# Minibinder swaps against a Streptomyces pristinaespiralis Hpt domain-containing protein

Target sequence: MTCCCGTRGADPTVRRPPPTVRRPDRAAQRPGTATGPGGSGTRLTLIRPGRRGLMRDIEALLDELRRLPSSRPADAGDLEALLATVRSAAGRWADVLYEIRESARGIAGPRGEAALEVAFRRAEESYVELEIALSDCARNTGR

Starting binder: MLYAVYEIKDKDLEEVLSELFKNFDLEGYTIRAHFNEKTDTWEMMLFDFDDDVEKFEEIRKFLKDRGAIELGVDDR

Predicted complex (target, then binder):
Amino acid sequence: MTCCCGTRGADPTVRRPPPTVRRPDRAAQRPGTATGPGGSGTRLTLIRPGRRGLMRDIEALLDELRRLPSSRPADAGDLEALLATVRSAAGRWADVLYEIRESARGIAGPRGEAALEVAFRRAEESYVELEIALSDCARNTGR
Amino acid sequence: MLYAVYEIKDKDLEEVLSELFKNFDLEGYTIRAHFNEKTDTWEMMLFDFDDDVEKFEEIRKFLKDRGAIELGVDDR
Repeated sequence: MTCCCGTRGADPTVRRPPPTVRRPDRAAQRPGTATGPGGSGTRLTLIRPGRRGLMRDIEALLDELRRLPSSRPADAGDLEALLATVRSAAGRWADVLYEIRESARGIAGPRGEAALEVAFRRAEESYVELEIALSDCARNTGR
Repeated sequence: MLYAVYEIKDKDLEEVLSELFKNFDLEGYTIRAHFNEKTDTWEMMLFDFDDDVEKFEEIRKFLKDRGAIELGVDDR
């Protein structure tokens, strides 16, 4: 049972640059957010567990939260901007919970591991709802 | 919004994504994937904000033909 599941225990945290596809694993976490101004693009985020991954996600989350406006949105444009920031923060939060879930394997008890699995899935679901809300808002105002 | 969730073996992800980008225009799409060390698979979400049902169905078939297991689909 063991060897078929743990192909390479440290593989996900490693050094597996994928030179052929021009997307090294270490940079594969990059969302397509670097898309040019005014343009759309594909946002791609691929995340493996790793020590620097968790700290990076926590730092990114804190940065996003610091940028939240302190007042209510005054119009549809303000709301769209708020939702975009909150959606990004929710994605980062889900990534933090993902990293915690992976880090807790073998350390937490069965109840704790199950709770972390649910916490991650709930965070992903929250992110999905924010994507929907933002898409609806952008469609209604972007015209 | 259309979205789907897939399970893809680690060894297959790079090729599947490369072929996906080669065969489809994914501008406006969002893809988020998290590697699960316990199962050695990627848990991948695909979002289509353009609501292009025909294209989305073609992408779903394309992914399944290449070994992705479709865990769920939703139209929100």

All structures and binding effects here are model predictions, and experiments might show otherwise.

## Trial 1: L26->H, R32->L, E43->A

Predicted binding is much weaker than for the starting binder, and no reliable pose emerges. Originally, loop residue L26 hydrogen-bonds through its backbone to target T42, R32 on strand 2 forms salt bridges with target D95 and E124, and E43 on strand 3 pairs with target R101. Removing these complementary charges is a plausible cause.

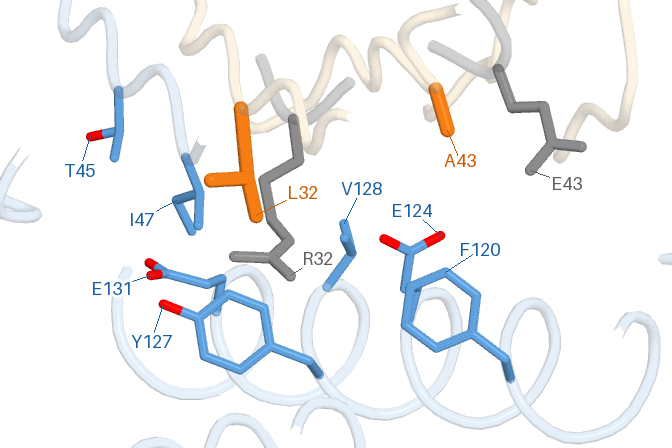
R32->L and E43->A near target I47, E124 and Y127, with old side chains gray, new ones orange and target residues blue. Each close-up shows one of several predicted models, with close polar atoms joined by dashes; the text goes by what most predictions agree on, which may be fewer bonds.

## Trial 2: L26->F, R32->F, E37->S

This variant is predicted to bind far worse, without a dependable pose. Loop residue E37 had rested against target P49. Phenylalanine cannot reproduce the salt bridges of binder R32, although position 26 also changes again, so the cause remains uncertain.

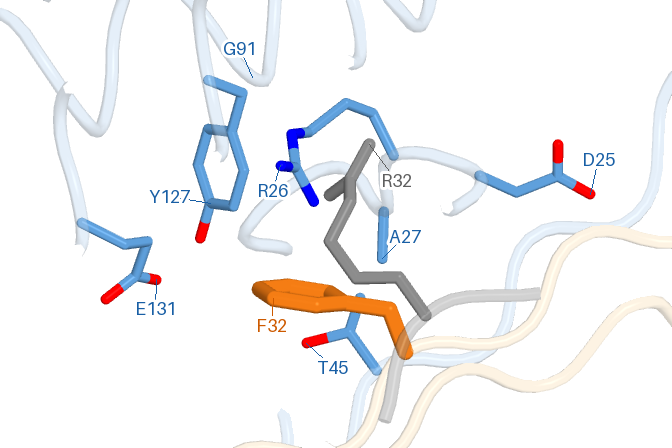
R32->F with target T45, G91 and Y127.

## Trial 3: E27->V, I31->F, A33->G

These swaps weaken predicted binding. V27, in a loop, packs against target G41, while F31 and G33 keep strand 2's backbone hydrogen bonds to target R43, T45 and I47. The binder shifts, however, and its L17 leaves target L46. A bulkier ring or a flexible glycine may unsettle the paired strands.

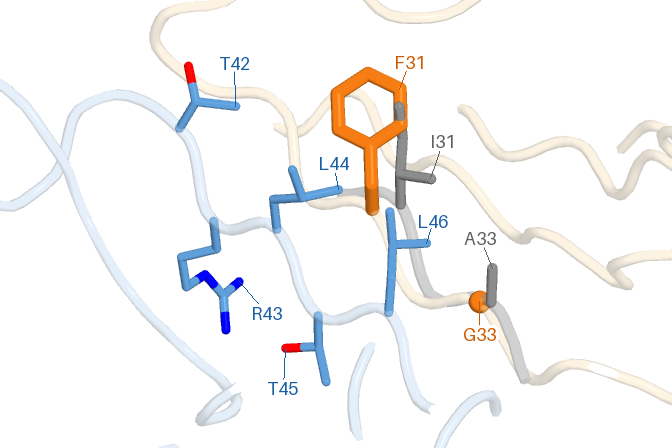
I31->F and A33->G along target T42 to L46.

## Trial 4: A33->I, F35->W, F47->Y

Predicted binding falls sharply, leaving no trustworthy pose. Before the swaps, A33 and F35 pair with the target strand at T45 and I47, and F47 on strand 3 lies against target Y127 and V128. Larger side chains at 33 and 35 may crowd the pairing.

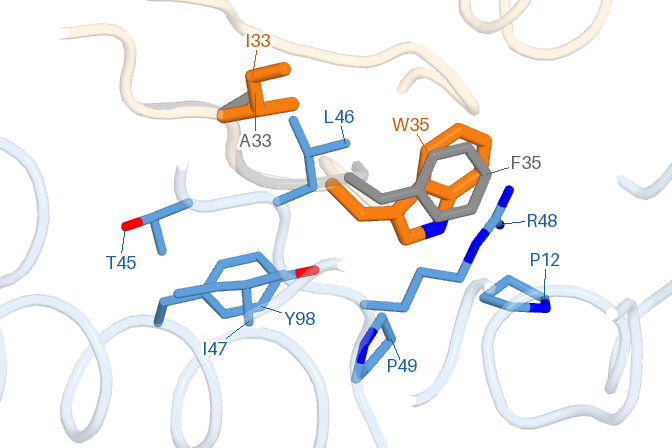
F35->W and A33->I, laid onto the earlier pose, near target L46, I47 and R48.

## Trial 5: E14->S, A33->G, K38->L

The binder is predicted to bind worse. Helix position 14 has no lasting target contact either way, and G33 keeps its backbone bonds. In the loop, L38 gives up lysine's contact with target R105, and binder N36 loses its hydrogen bond there too. Both glycine-33 variants fare worse, suggesting that alanine helps steady the strand.

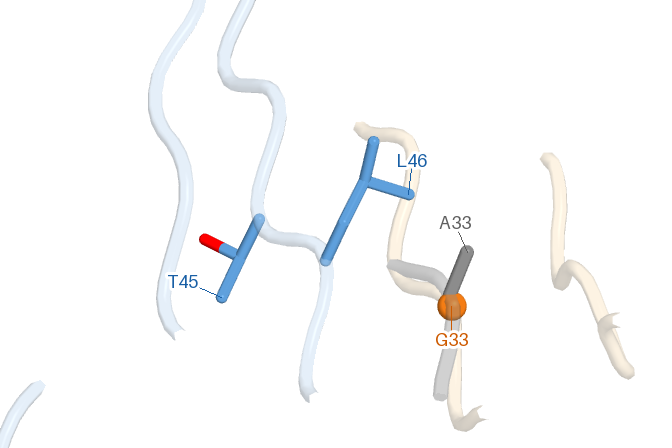
A33->G beside target T45 and L46, with the old binder laid onto the new pose.

## Trial 6: Y3->I, F47->Y, F49->V

Predicted binding is stronger, and all three swaps enter the running best. Y47 still packs on target V128, and its hydroxyl allows a new hydrogen bond to target E124. I3 on strand 1 trades target V128 for E125, while loop residue V49 trades target E131 for I132. As the binder shifts, its V5 reaches target R121 and its T30 bonds to target E131. Trial 4 also included Y47, so the accompanying swaps evidently matter.

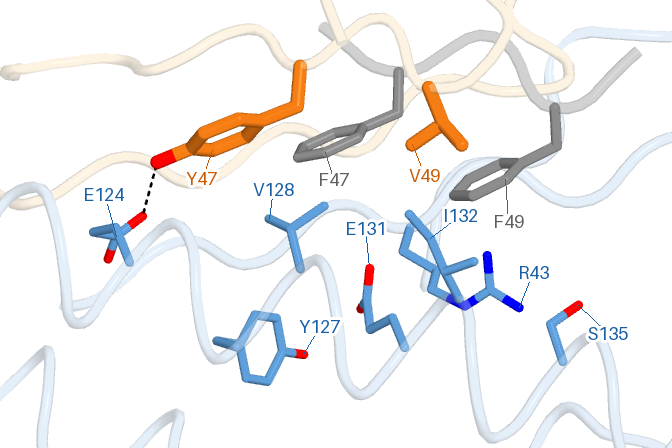
F47->Y and F49->V with target E124, V128 and I132.

## Trial 7: I3->Y, F21->M, H34->R

Compared with the new running best, predicted binding is weaker. Y3 moves from target E125 to R121, and M21 in the helix keeps target L44 but loses T42. On strand 2, R34 forms salt bridges with target D95 and E124, yet binder R32 loses its own to D95. The neighboring arginines may compete for this acidic patch.

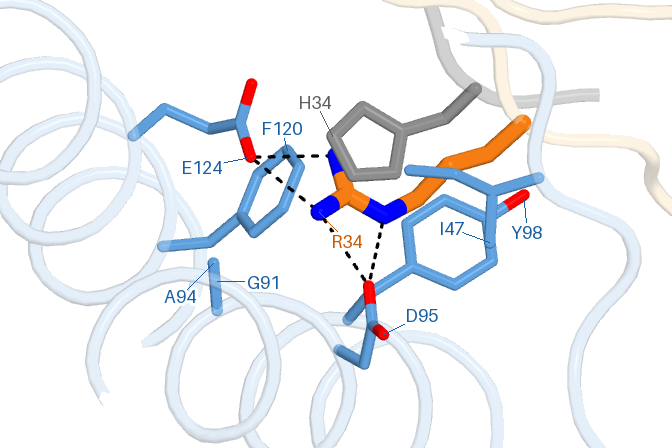
H34->R among target D95, Y98, F120 and E124.

## Trial 8: H34->V, N36->S, R76->Y

Binding is predicted to be far weaker, and the pose is unresolved. In the running best, H34 packs among target I47, Y98 and F120 and hydrogen-bonds to E124. Nearby N36 bonds to target E102, and terminal R76 pairs with target E129. Valine probably underfills the site at 34, while the other swaps may sacrifice polar contacts.

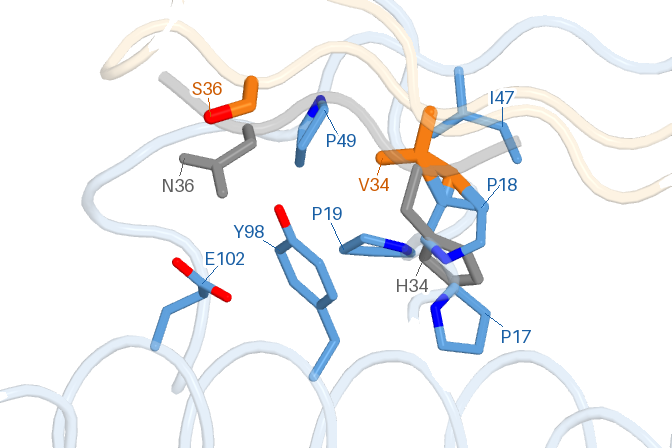
H34->V and N36->S with target I47, Y98 and E102.

## Trial 9: L13->F, F24->E, I31->V

This combination is predicted to bind much worse. Helix residue F13 still packs on target L46, V31 retains the strand pairing and target L44, and loop position 24 stays clear of the target. Binder R32 slips off target I47, but the contacts do little to explain so large a drop.

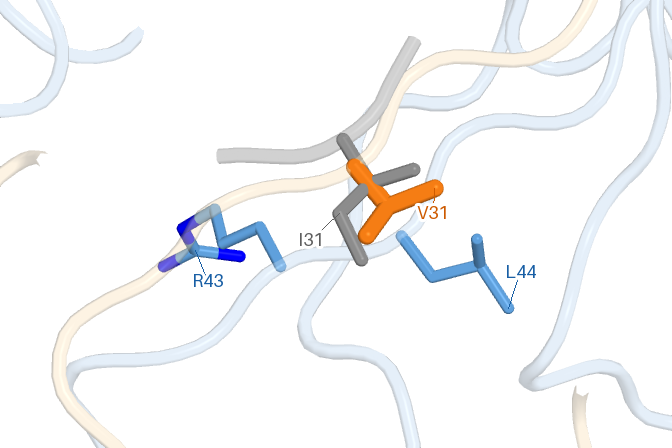
I31->V beside target R43 and L44.

## Trial 10: L20->V, Y47->F, V49->R

Predicted binding declines. Helix position 20 makes no persistent target contact before or after. F47 loses the hydrogen bond to target E124, consistent with a useful role for the hydroxyl. R49 leaves target I132 and bonds to the backbone of target G39 and G41, close to the like-charged target R43.

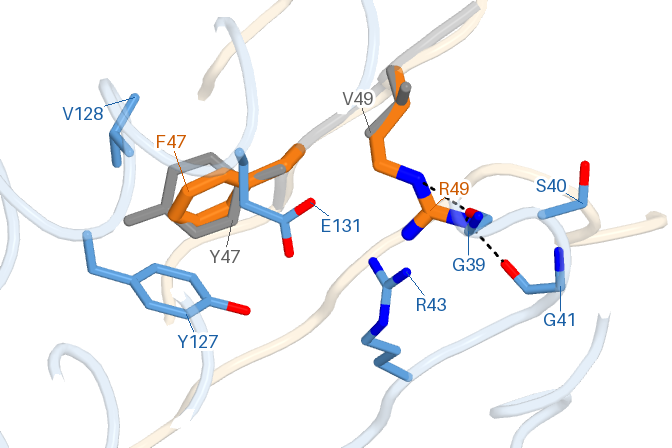
V49->R and Y47->F near target G41, R43 and V128, with the old binder laid onto the new pose.

## Trial 11: L26->S, W42->E, M45->L

Much weaker binding is predicted, with no credible pose. Beforehand, L26 packs on target T42, and on strand 3, W42 covers target L46 while M45 meets target F120 and E124. Serine and glutamate would remove much of that hydrophobic surface.

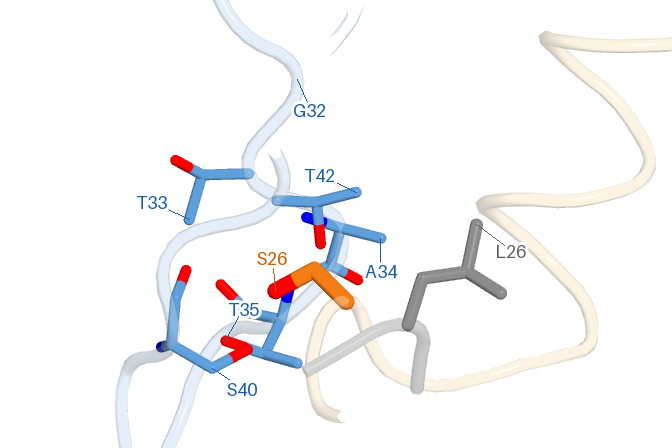
L26->S, laid onto the earlier pose, near target A34, S40 and T42.

## Trial 12: E27->Y, H34->N, M45->H

The variant is predicted to bind far worse. Y27 adds contact with target G41, but the smaller N34 loses target D95, F120 and E124, keeping only I47 and Y98. H45 also lets go of target E124. The loss likely reflects thinner coverage of the target's helices.

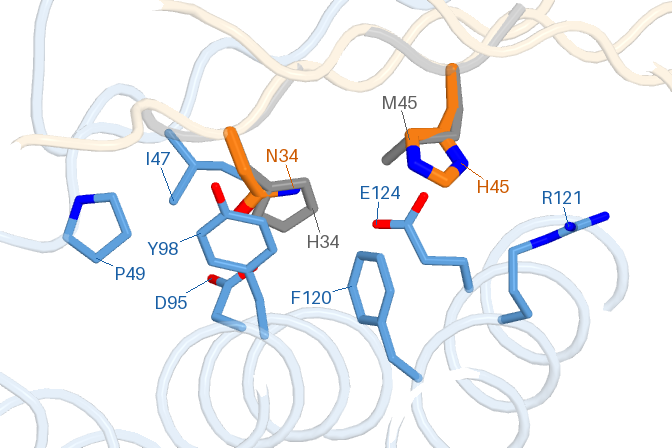
H34->N and M45->H near target Y98, F120 and E124, with the old binder laid onto the new pose.

## Trial 13: L26->H, T30->Y, R32->K

Predicted binding drops steeply, and no pose is convincing. T30 on strand 2 had hydrogen-bonded to target E131. Lysine preserves the charge at 32 but lacks arginine's broad guanidinium group, which may be needed to span target D95 and E124. Every variant replacing binder R32 also replaces L26, so their effects cannot be separated.

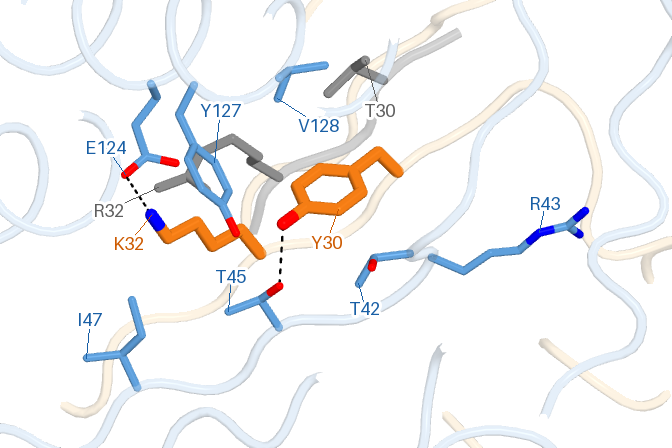
R32->K and T30->Y with target R43, E124 and Y127.

## Trial 14: G28->N, H34->Y, K38->R

These swaps strengthen predicted binding and join the running best. Y34 keeps histidine's packing on target I47, Y98 and F120 and now hydrogen-bonds to both target D95 and E124. In the loops, N28 has no stable target contact and R38 sits near the like-charged target R105. Tyrosine is therefore the likeliest contributor, its ring and hydroxyl suiting a site that is both aromatic and acidic.

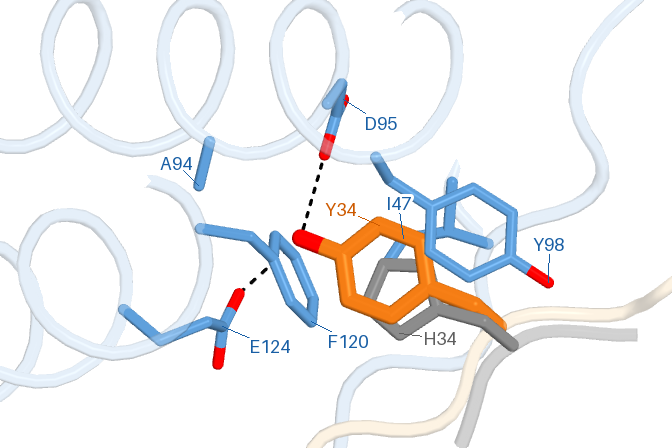
H34->Y among target I47, D95, Y98, F120 and E124.

## Trial 15: V5->I, F35->Y, M45->F

Against the updated running best, predicted binding is weaker. I5 on strand 1 still touches target R121, Y35 keeps target I47 and R48, and F45 additionally reaches R121. Binder Y34, however, loses its hydrogen bond to target D95, perhaps because the added bulk shifts the sheet.

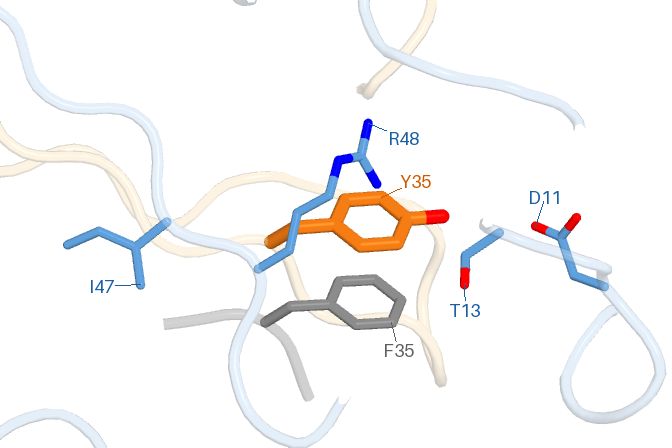
F35->Y beside target I47 and R48.

## Trial 16: E27->N, Y29->W, F35->W

The design is predicted to bind much worse despite new contacts. N27 bonds to the backbone of target G41, W29 on strand 2 pairs with target R43, and W35 adds target P49 and Y98. Meanwhile, binder I3, V5 and L17 leave target E125, R121 and L44, respectively. The large rings may displace the binder from those contacts.

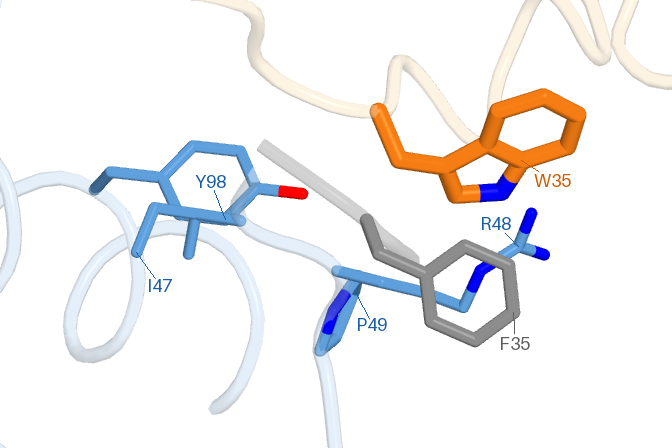
F35->W with target R48, P49 and Y98.

## Trial 17: K9->P, F21->L, K22->G

Predicted binding is essentially unchanged, so the running best stays. Positions 9 on strand 1 and 22 in the helix do not engage the target consistently. L21 keeps target T42 but loses A34 and L44, suggesting some tolerance at this edge.

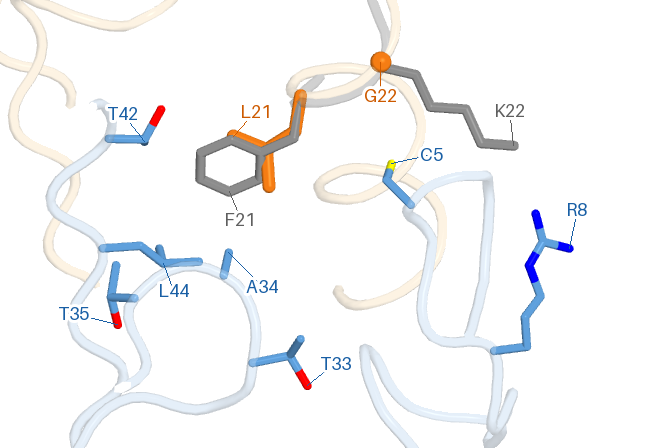
F21->L and K22->G near target A34, T42 and L44.

## Trial 18: R38->L, M45->Y, Y47->W

Predicted binding is far weaker. L38 moves from near target R105 to R15, Y45 hydrogen-bonds to target R101, and W47 retains target E124 and V128 while adding E125. Binder I3 and V5 again lose target E125 and R121, so enlarging strand 3 may push strand 1 away.

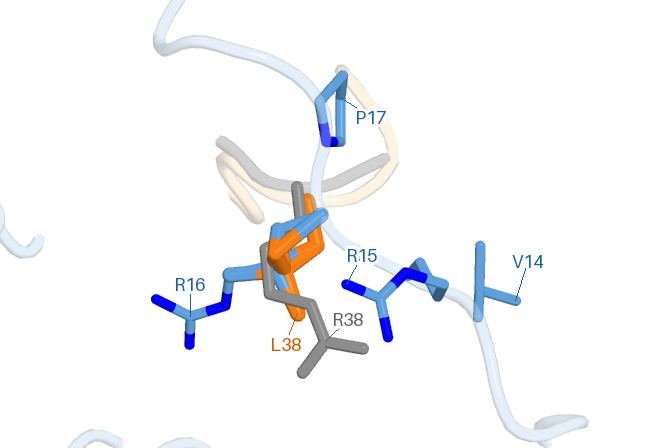
R38->L near target V14, R15 and R16, with the old binder laid onto the new pose.

## The final design

The overall best comes from trial 14 and carries Y3->I, G28->N, H34->Y, K38->R, F47->Y and F49->V. It is predicted to bind far better than the starting binder, with a confidently modelled interface.

Final binder: MLIAVYEIKDKDLEEVLSELFKNFDLENYTIRAYFNERTDTWEMMLYDVDDDVEKFEEIRKFLKDRGAIELGVDDR

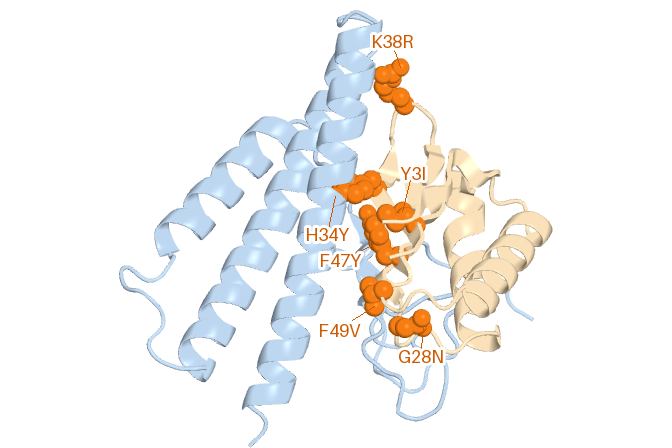
The final complex, with the target pale blue, the binder pale orange and side chains that differ from the start as orange spheres.

## What the predictions favor

The predictions favor a binder strand that pairs with target R43 to I47 through I31, A33 and F35. On that strand, they favor arginine at 32 for target D95 and E124, and tyrosine at 34 to bond with those acids while packing among target I47, Y98 and F120.

Against the target's helices, the preferred binder has compact hydrophobic I3, V5 and V49, flexible M45, acidic E43 for target R101 and R121, and Y47 for target E124 and V128. Binder L13, L17, L26 and W42 supply hydrophobic cover for target T42, L44 and L46.

Because swaps were always combined, individual preferences remain inferences. The predictions argue against replacing R32 or L26, putting glycine at 33, shrinking position 34, and enlarging 35 or 45. Extra contacts at one residue often come at the cost of established ones elsewhere.